Nanobody variants against a bacterial carrier domain-containing protein

The starting design was a 125-residue nanobody (VHH) modelled against a largely helical face of a bacterial carrier domain-containing protein. None of these binders was made or assayed; all structures and binding effects are predictions.

Target sequence: MTYSSEVPIERAGIIELITTSAQDVLQMRDGAGEQLPVLGEETRLIGQGAILDSLGLVSLIVEVEQRLSDELGINLILADERAMSQKRSPFRSIGALADYICDLIAEQGAHA

Starting nanobody: QVQLQESGGGLVQAGGSLRLSCTTSGFSSRYSVGSWFRQAPGEEREFVGAIYLYTGTTDYADSVEGRFTISRDNAKNTFYLQMNSLKTEDTAVYYCARGPPLFSPRQPSDEYAVWGQGTQVTVSS

The two are predicted to dock like this:
């Protein structure tokens, strides 16, 4: 049982984690009581229509890395040379980031 | 600081409907899974269903699929269990809980940070 200490991970849970992390980053910048956009897996993180500026995106990535470590014991580095070499950025949307995280987790389990 | 309160339990005839509410005092985006468990006397706590409170994705135990529905009203910090086509075997104390999204919602584990006190549902024949 090479993976006995890990809980099952589903894409929906990773999307929920990213989405709630993005909500927290937006609330810190906009303050309480502002109407925030509805977030989902199509929500853009870079480029035209992105919900965050560069500092917000860094904050989101750090928060997601921390929560993956805290909640699953999985230490991923999301903003590195591998991510930058992708044909399409994994940071283009919440869904793309979720897919990338799923891929990294699967690779880590396959090489254990 | 986060506390949960169930309401809506009671006695209902088989075939009937009942709606439970779980209201949260205090909010934490980190505990974005809302779930329902139930426990009959002498049995272990059994998963009923869960919702990812922000995105709305739901998951249900096989025994209640098609009969029970979970919804949320985030403006009221409340999520609900609508129970239709009730059977006598649905009789139990129902608990709501909240936890983080990355662990399986089906396990009544320490990952559920907050639990309600429970509300009795009794289905008579």
């Amino acid at each position: 049982m090479t993976y006995s200490s890990e809980v099952p991970i589903e894409r929906a849970g990773i999307i929920e984690l990213i989405t709630t992390s993005a909500q927290d980053v937006l609330q810190m910048r906009d303050g309480a009581g502002e109407q925030l956009p509805v977030l989902g897996e199509e929500t853009r993180l870079i480029g035209q229509g992105a919900i965050l500026d560069s500092l917000g995106l860094v904050s989101l990535i750090v928060e997601v890395e921390q929560r993956l470590s805290d909640e699953l014991g999985i230490n991923l580095i999301l903003a590195d040379e591998r991510a930058m070499s992708q044909k399409r950025s994994p940071f283009r949307s919440i869904g793309a980031l979720a897919d990338y995280i799923c891929d990294l987790i699967a690779e880590q389990g396959a090489h254990a | 600081q986060v506390q949960l309160q169930e309401s809506g339990g009671g006695l209902v005839q088989a075939g009937g409907s009942l709606r439970l509410s779980c209201t949260t005092s205090g909010f934490s985006s980190r505990y974005s899974v809302g779930s329902w468990f139930r426990q009959a006397p002498g049995e272990e706590r059994e998963f009923v269903g869960a919702i990812y409170l922000y995105t709305g994705t739901t998951d249900y135990a096989d025994s209640v699929e098609g009969r029970f529905t979970i919804s949320r009203d985030n403006a009221k910090n409340t999520f609900y269990l609508q129970m239709n086509s009730l059977k006598t075997e649905d009789t139990a104390v129902y608990y709501c809980a909240r936890g983080p999204p990355l662990f399986s919602p089906r396990q009544p584990s320490d990952e559920y940070a907050v639990w309600g006190q429970g509300t009795q549902v009794t289905v008579s024949s």

Residues are numbered sequentially along each chain, without an antibody numbering scheme. In the binder's CDR1, Ser29 and Ser32 hydrogen-bonded to target Asp24 and Glu16, respectively, while Arg30 formed a salt bridge with target Glu63 and lay against the like-charged Arg67. In CDR2, Tyr52, Tyr54 and Thr55 gathered around target Glu16. CDR3 laid Pro100, Pro101, Leu102 and Phe103 over a mostly nonpolar target patch that included Val7, Gly13, Ile14, Leu17 and Leu72, with Glu71 alongside.

Design 1. G99L and P100R changed neighbouring CDR3 residues of the starting design, the first baseline. Gly99 had made no lasting contact, and Pro100 had rested on target Glu71. Annotation for G99L with P100R: predicted to be strongly affinity-enhancing. Arg100 kept the packing on Glu71 and added a salt bridge to it, while Leu99 found no steady partner. Binder Leu102 gained a backbone-to-backbone hydrogen bond with target Glu10, and binder Ser104 settled against the same residue. Charge pairing and a better-seated loop may both have helped, though neither mutation was tried alone. Both were carried forward.

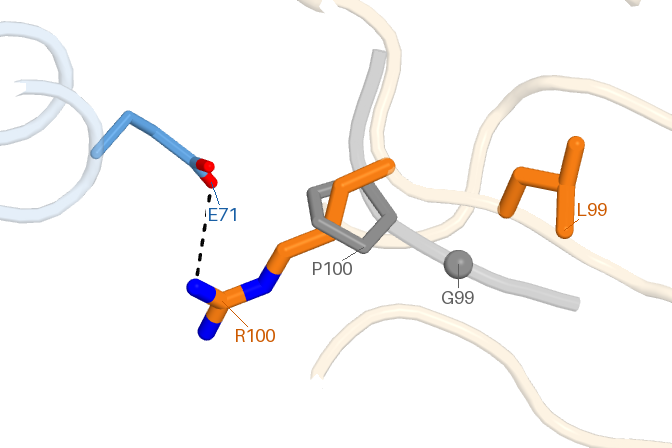
G99L and P100R near target Glu71, with old side chains in gray, new ones in orange and target residues in blue. These views use one predicted model apiece and draw its polar contacts as dashes; the description keeps to bonds found in a majority of the models.

Design 2. L102W replaced the CDR3 leucine that lay among target Ile14, Leu17, Leu68, Glu71 and Leu72. L102W: a much worse binder, by prediction. Trp102 kept most of those contacts and hydrogen-bonded to Glu71, but no longer touched Leu68. Binder Ser29 lost its bond to target Asp24, and binder Arg30 switched its salt bridge from target Glu63 to Glu71. The indole was probably too bulky to fit without disturbing the other loops.

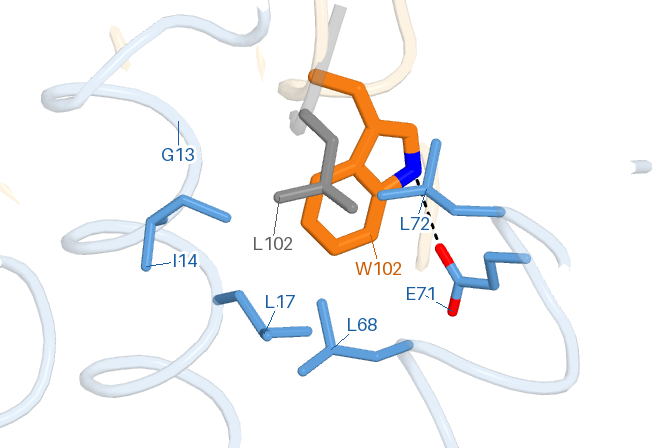
L102W among target Gly13, Ile14, Leu17, Leu68, Glu71 and Leu72.

Design 3. P101H altered the CDR3 proline that sat against target Gly13, Glu16 and Leu17. With P101H, the modelled complex seemed far more loosely bound. The binder could not be placed reliably, so no new contacts could be read. Glycine leaves a shallow spot on a helix, and a compact proline may fill it while also stiffening the binder's loop.

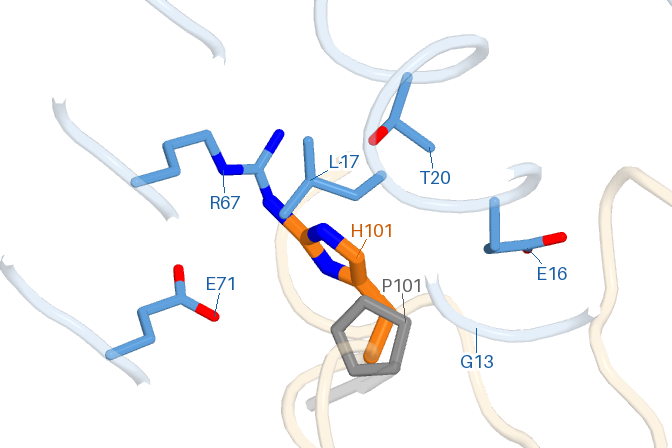
P101H with target Gly13, Glu16, Leu17, Thr20, Arg67 and Glu71.

Design 4. Y52S in CDR2 was paired with Y112K in CDR3. Tyr52 had covered target Ala12, Gly13 and Glu16, whereas Tyr112 had only grazed target Glu71. Annotation for Y52S with Y112K: expected to be sharply affinity-reducing. No dependable binding geometry emerged. Removing an aromatic ring from the helix surface was a plausible cause, but this design could not separate the two mutations.

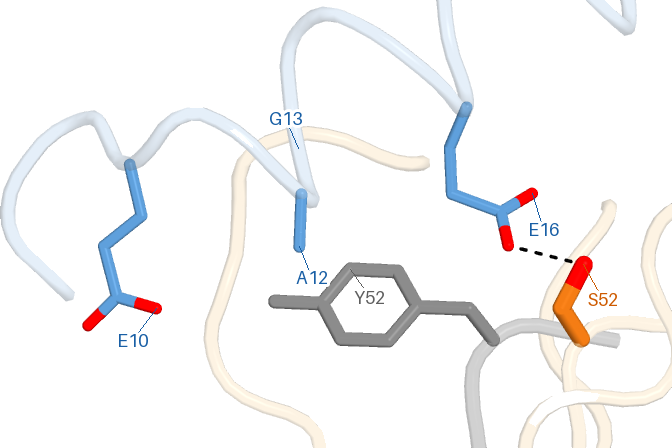
Y52S beside target Glu10, Ala12, Gly13 and Glu16.

Design 5. P101N put a small amide in place of the proline on target Gly13, Glu16 and Leu17. P101N: a far worse binder in the computation. Its position on the target was uncertain. Since asparagine is smaller than histidine, bulk alone seemed an unlikely explanation; both mutations gave up proline's nonpolar ring and backbone constraint.

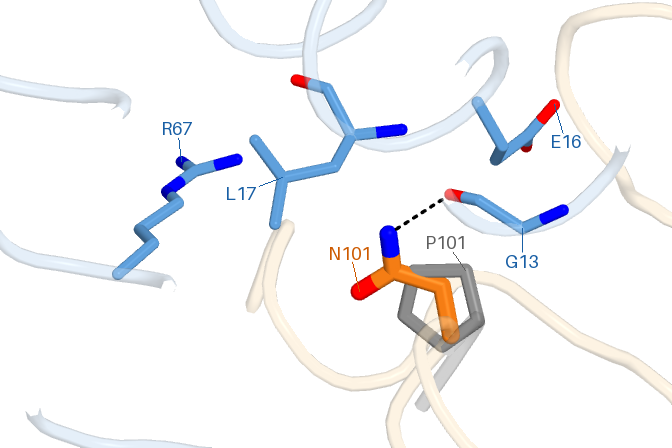
P101N beside target Gly13, Glu16, Leu17 and Arg67.

Design 6. S29E introduced an acid into CDR1, where the serine had hydrogen-bonded to target Asp24. With S29E, the predicted complex seemed more loosely bound. Glu29 lost that bond and sat near two target acids, Asp24 and Glu63, while binder Phe103 came away from target Leu72. Trading a hydrogen bond for charge repulsion was the likely cost.

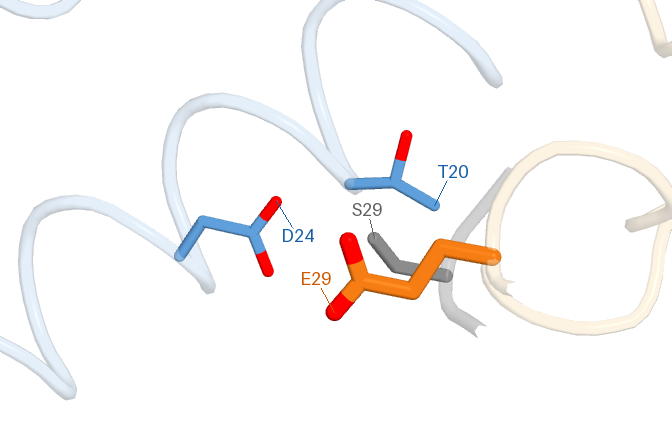
S29E near target Thr20 and Asp24.

Design 7. Y54W and L102Q changed CDR2 and CDR3 together. Tyr54 had lain along target Glu16, Thr20 and Gln23, with a backbone hydrogen bond to Glu16, and Leu102 had occupied the nonpolar patch around target Leu17. Annotation for Y54W with L102Q: strongly affinity-reducing, as modelled. The resulting arrangement was too uncertain to interpret. A polar amide among leucines, a larger ring in CDR2, or both could have been responsible.

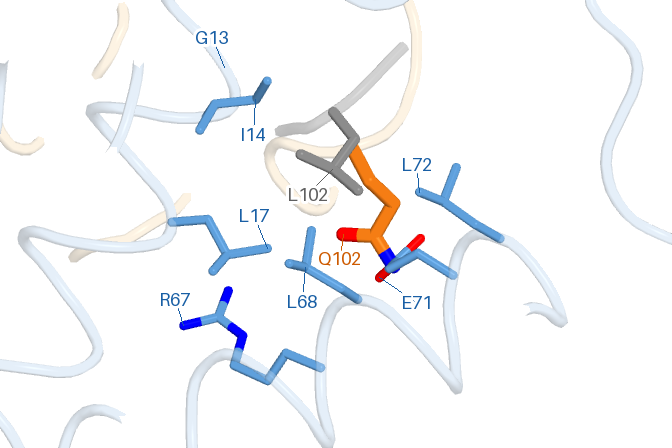
L102Q, laid onto the earlier design's pose, with target Ile14, Leu17, Leu68, Glu71 and Leu72.

Design 8. R100H replaced the CDR3 arginine that lay on target Glu71 and paired with its charge. R100H: predicted to be a much worse binder. His100 hydrogen-bonded to Glu71 and touched target Leu72, but formed no salt bridge. CDR1 also rearranged, losing its links to target Asp24 and Glu63. The shorter, mostly neutral histidine probably complemented Glu71 less well, and the CDR1 changes may have added to the loss.

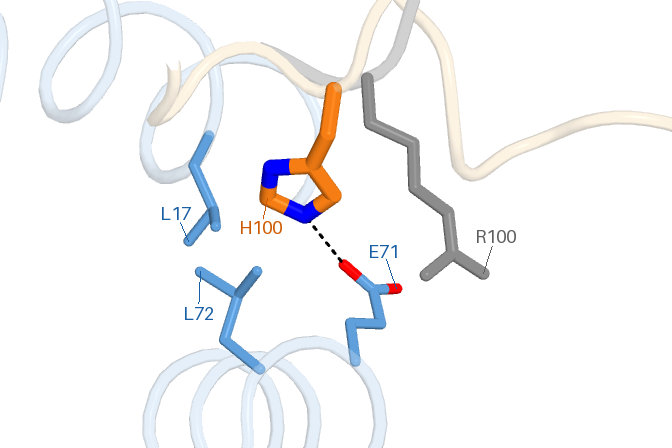
R100H with target Leu17, Glu71 and Leu72.

Design 9. Y54F removed the hydroxyl from the ring on target Glu16, Thr20 and Gln23, and L102E placed an acid where leucine had met the nonpolar patch. With both mutations, the computed complex seemed much more loosely bound. Phe54 reproduced the tyrosine's contacts. Glu102 formed a salt bridge with target Arg67, but approached the like-charged Glu71 and lost Ile14, Leu68 and the backbone bond to Glu10. The contacts pointed to a poorly placed charge at position 102, although its effect was not isolated.

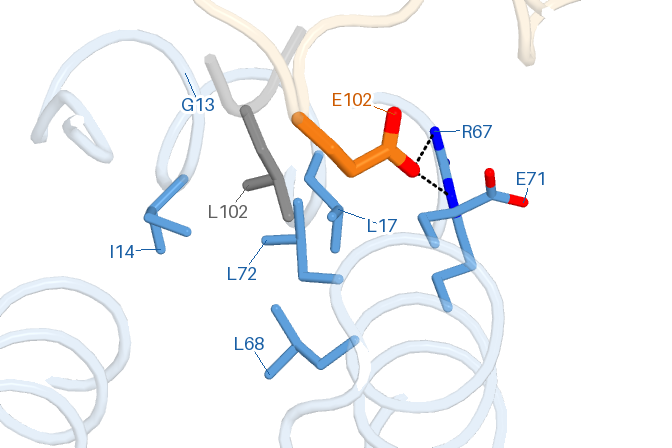
L102E among target Ile14, Leu17, Arg67, Leu68, Glu71 and Leu72.

Design 10. Y54T substituted a short, hydroxyl-bearing side chain for the CDR2 ring that lay on target Glu16, Thr20 and Gln23. Annotation for Y54T: predicted to be affinity-enhancing. Thr54 kept the backbone bond to Glu16, added hydrogen bonds to Glu16 and Thr20, and touched target Thr19. Binder Thr55 gained contact with target Ile15, while binder Arg30 lost its bridge to target Glu63. A hydroxyl held close to the backbone apparently suited this polar stretch of helix better than a ring. Y54T joined G99L and P100R in the baseline.

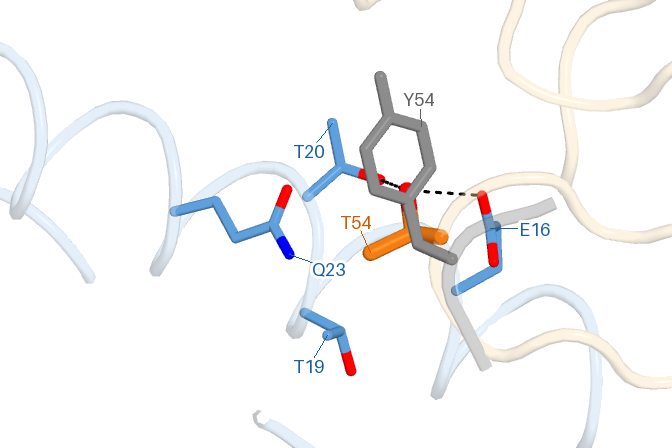
Y54T against target Glu16, Thr19, Thr20 and Gln23.

Design 11. S29L changed a CDR1 serine that, in the new baseline, only brushed target Thr20, Asp24 and Arg67. S29L: a worse binder, as computed. Leu29 made no persistent contact. Binder Arg30 left target Asp70 for Gln23 and Asp24, and binder Ser32 lost its hydrogen bond to target Glu16. Leucine probably had little to bury against this polar edge and unsettled the loop.

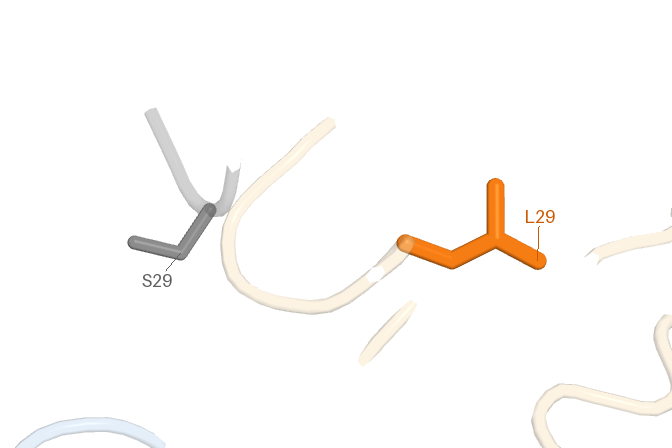
S29L, with the old binder laid onto the new pose and no target residue close enough to draw.

Design 12. Y52N alone replaced the CDR2 tyrosine over target Ala12, Gly13 and Glu16. With Y52N, the modelled complex seemed far more loosely bound. No trustworthy placement was obtained. This single mutation supported a central role for Tyr52, whose broad ring can presumably lie close to the helix where alanine and glycine leave room.

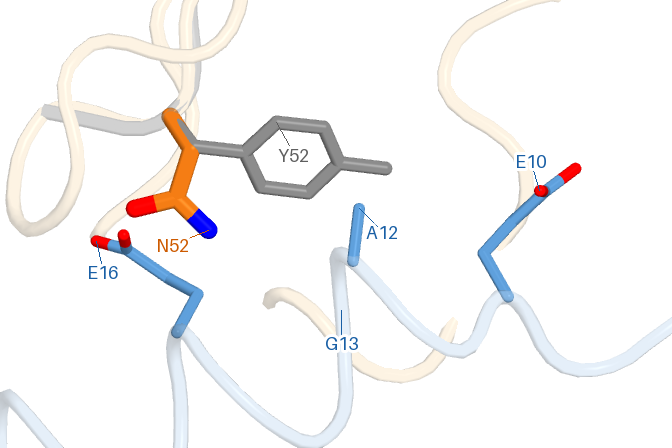
Y52N, laid onto the earlier design's pose, beside target Glu10, Ala12, Gly13 and Glu16.

Design 13. S29E was applied to the Thr54 baseline, where the serine made only glancing contact with target Thr20, Asp24 and Arg67. Annotation for S29E: roughly affinity-neutral in this prediction. Glu29 again lay near Asp24, but now formed a salt bridge with Arg67, and binder Arg30 no longer crowded that arginine. Attraction and repulsion may have cancelled, unlike in design 6. The baseline kept Ser29.

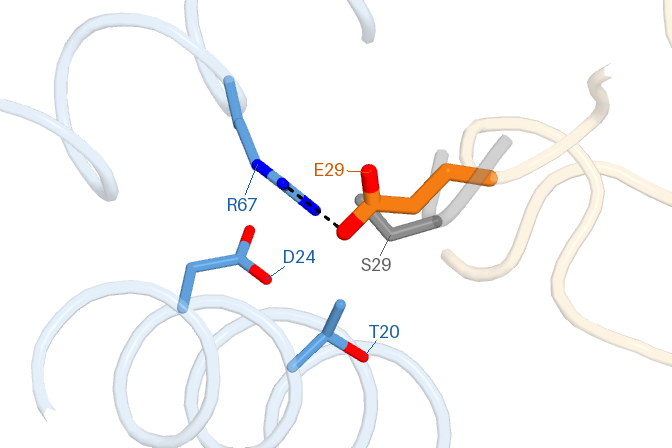
S29E near target Thr20, Asp24 and Arg67.

Design 14. Y52I exchanged the ring on target Ala12, Gly13 and Glu16 for a branched chain, and R100D reversed the charge facing target Glu71. Y52I with R100D: expected to be a far worse binder. The model gave no reliable view of the interface. Aspartate could have repelled Glu71, and isoleucine lacks tyrosine's flat face, but their shares of the loss remained unknown.

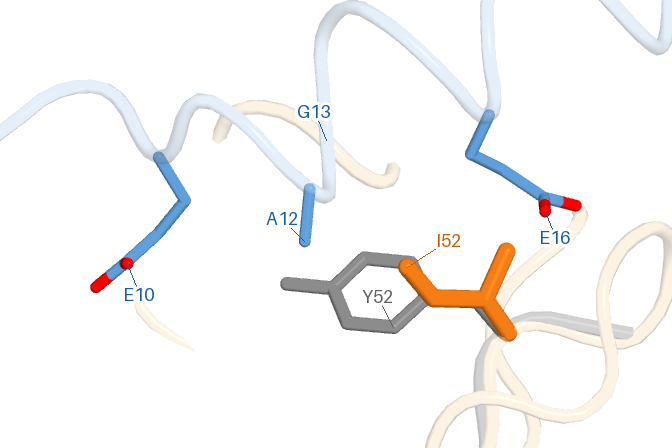
Y52I, laid onto the earlier design's pose, beside target Glu10, Ala12, Gly13 and Glu16.

Design 15. L102A and F103L made two CDR3 side chains smaller. Leu102 had contacted target Ile14, Leu17, Leu68, Glu71 and Leu72, and Phe103 had covered target Val7, Ile9 and Leu72. With this pair, the predicted complex seemed about as tightly bound. Ala102 touched Glu71 and Leu72 and made a backbone hydrogen bond to Glu71, while Leu103 kept only Leu72. Binder Ser104 gained a hydrogen bond to target Glu10, and binder Arg100 lost its salt bridge. The new bonds may have compensated, but the contacts did not fully explain the tolerance. Neither mutation was carried forward.

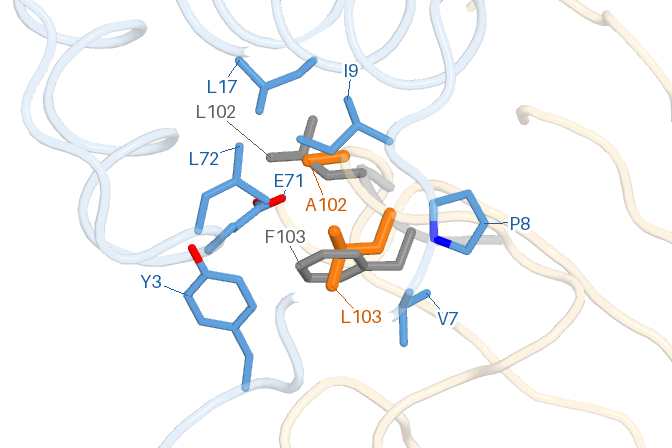
L102A and F103L with target Val7, Ile9, Leu17, Glu71 and Leu72.

Design 16. S104H enlarged a CDR3 serine that had skimmed target Pro8 and Glu10. Annotation for S104H: computed to be affinity-reducing. His104 lay against Glu10 and hydrogen-bonded to it, and binder Arg30 regained its salt bridge with target Glu63. These added contacts did not account for the decline, and Ser104 stayed.

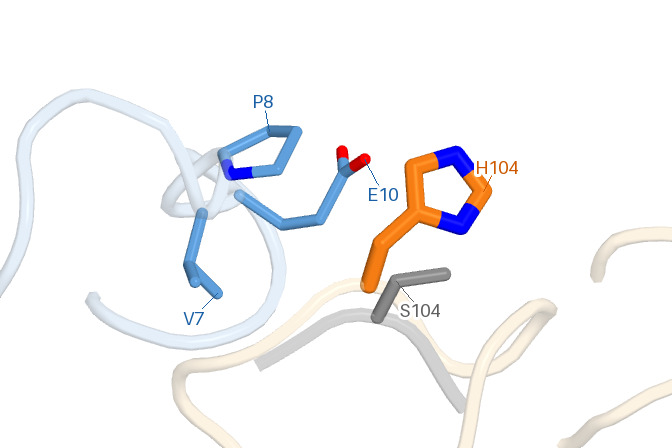
S104H near target Val7, Pro8 and Glu10.

Design 10, carrying G99L, P100R and Y54T, ranked best in the series. It was predicted to bind far better than the starting design, and its interface was modelled with confidence.

Final nanobody: QVQLQESGGGLVQAGGSLRLSCTTSGFSSRYSVGSWFRQAPGEEREFVGAIYLTTGTTDYADSVEGRFTISRDNAKNTFYLQMNSLKTEDTAVYYCARLRPLFSPRQPSDEYAVWGQGTQVTVSS

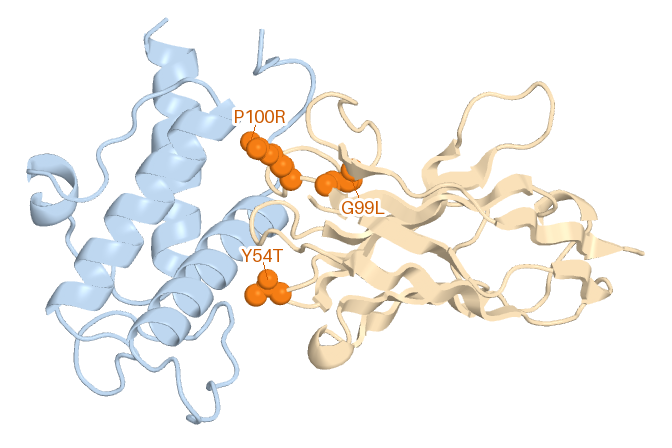
The whole final complex, with the target in pale blue, the binder in pale orange and side chains that differ from the start as orange spheres.

The predictions favored a binder that surrounded target Glu16 with hydrogen bonds, here from Ser32, the Leu53 backbone, Thr54 and Thr55. At binder position 54, a short hydroxyl side chain that also reached target Thr20 was preferred to tyrosine. Beside this network, they favored aromatic Tyr52 and compact Pro101 over the exposed helix surface around target Gly13. In CDR3, arginine at 100, introduced together with Leu99, suited target Glu71. Nonpolar residues at 102 and 103 suited the patch around target Leu72, where the smaller alanine and leucine pair did about as well as leucine and phenylalanine.

The predictions disfavored small polar residues at binder position 52, histidine or asparagine at 101, histidine at 100 or 104, and tryptophan at 102. Glutamine and glutamate at 102 also looked unsuitable, though each was seen only alongside another mutation. At position 29, neither leucine nor glutamate improved on serine, and the acid was tolerated only in the model where it paired with target Arg67.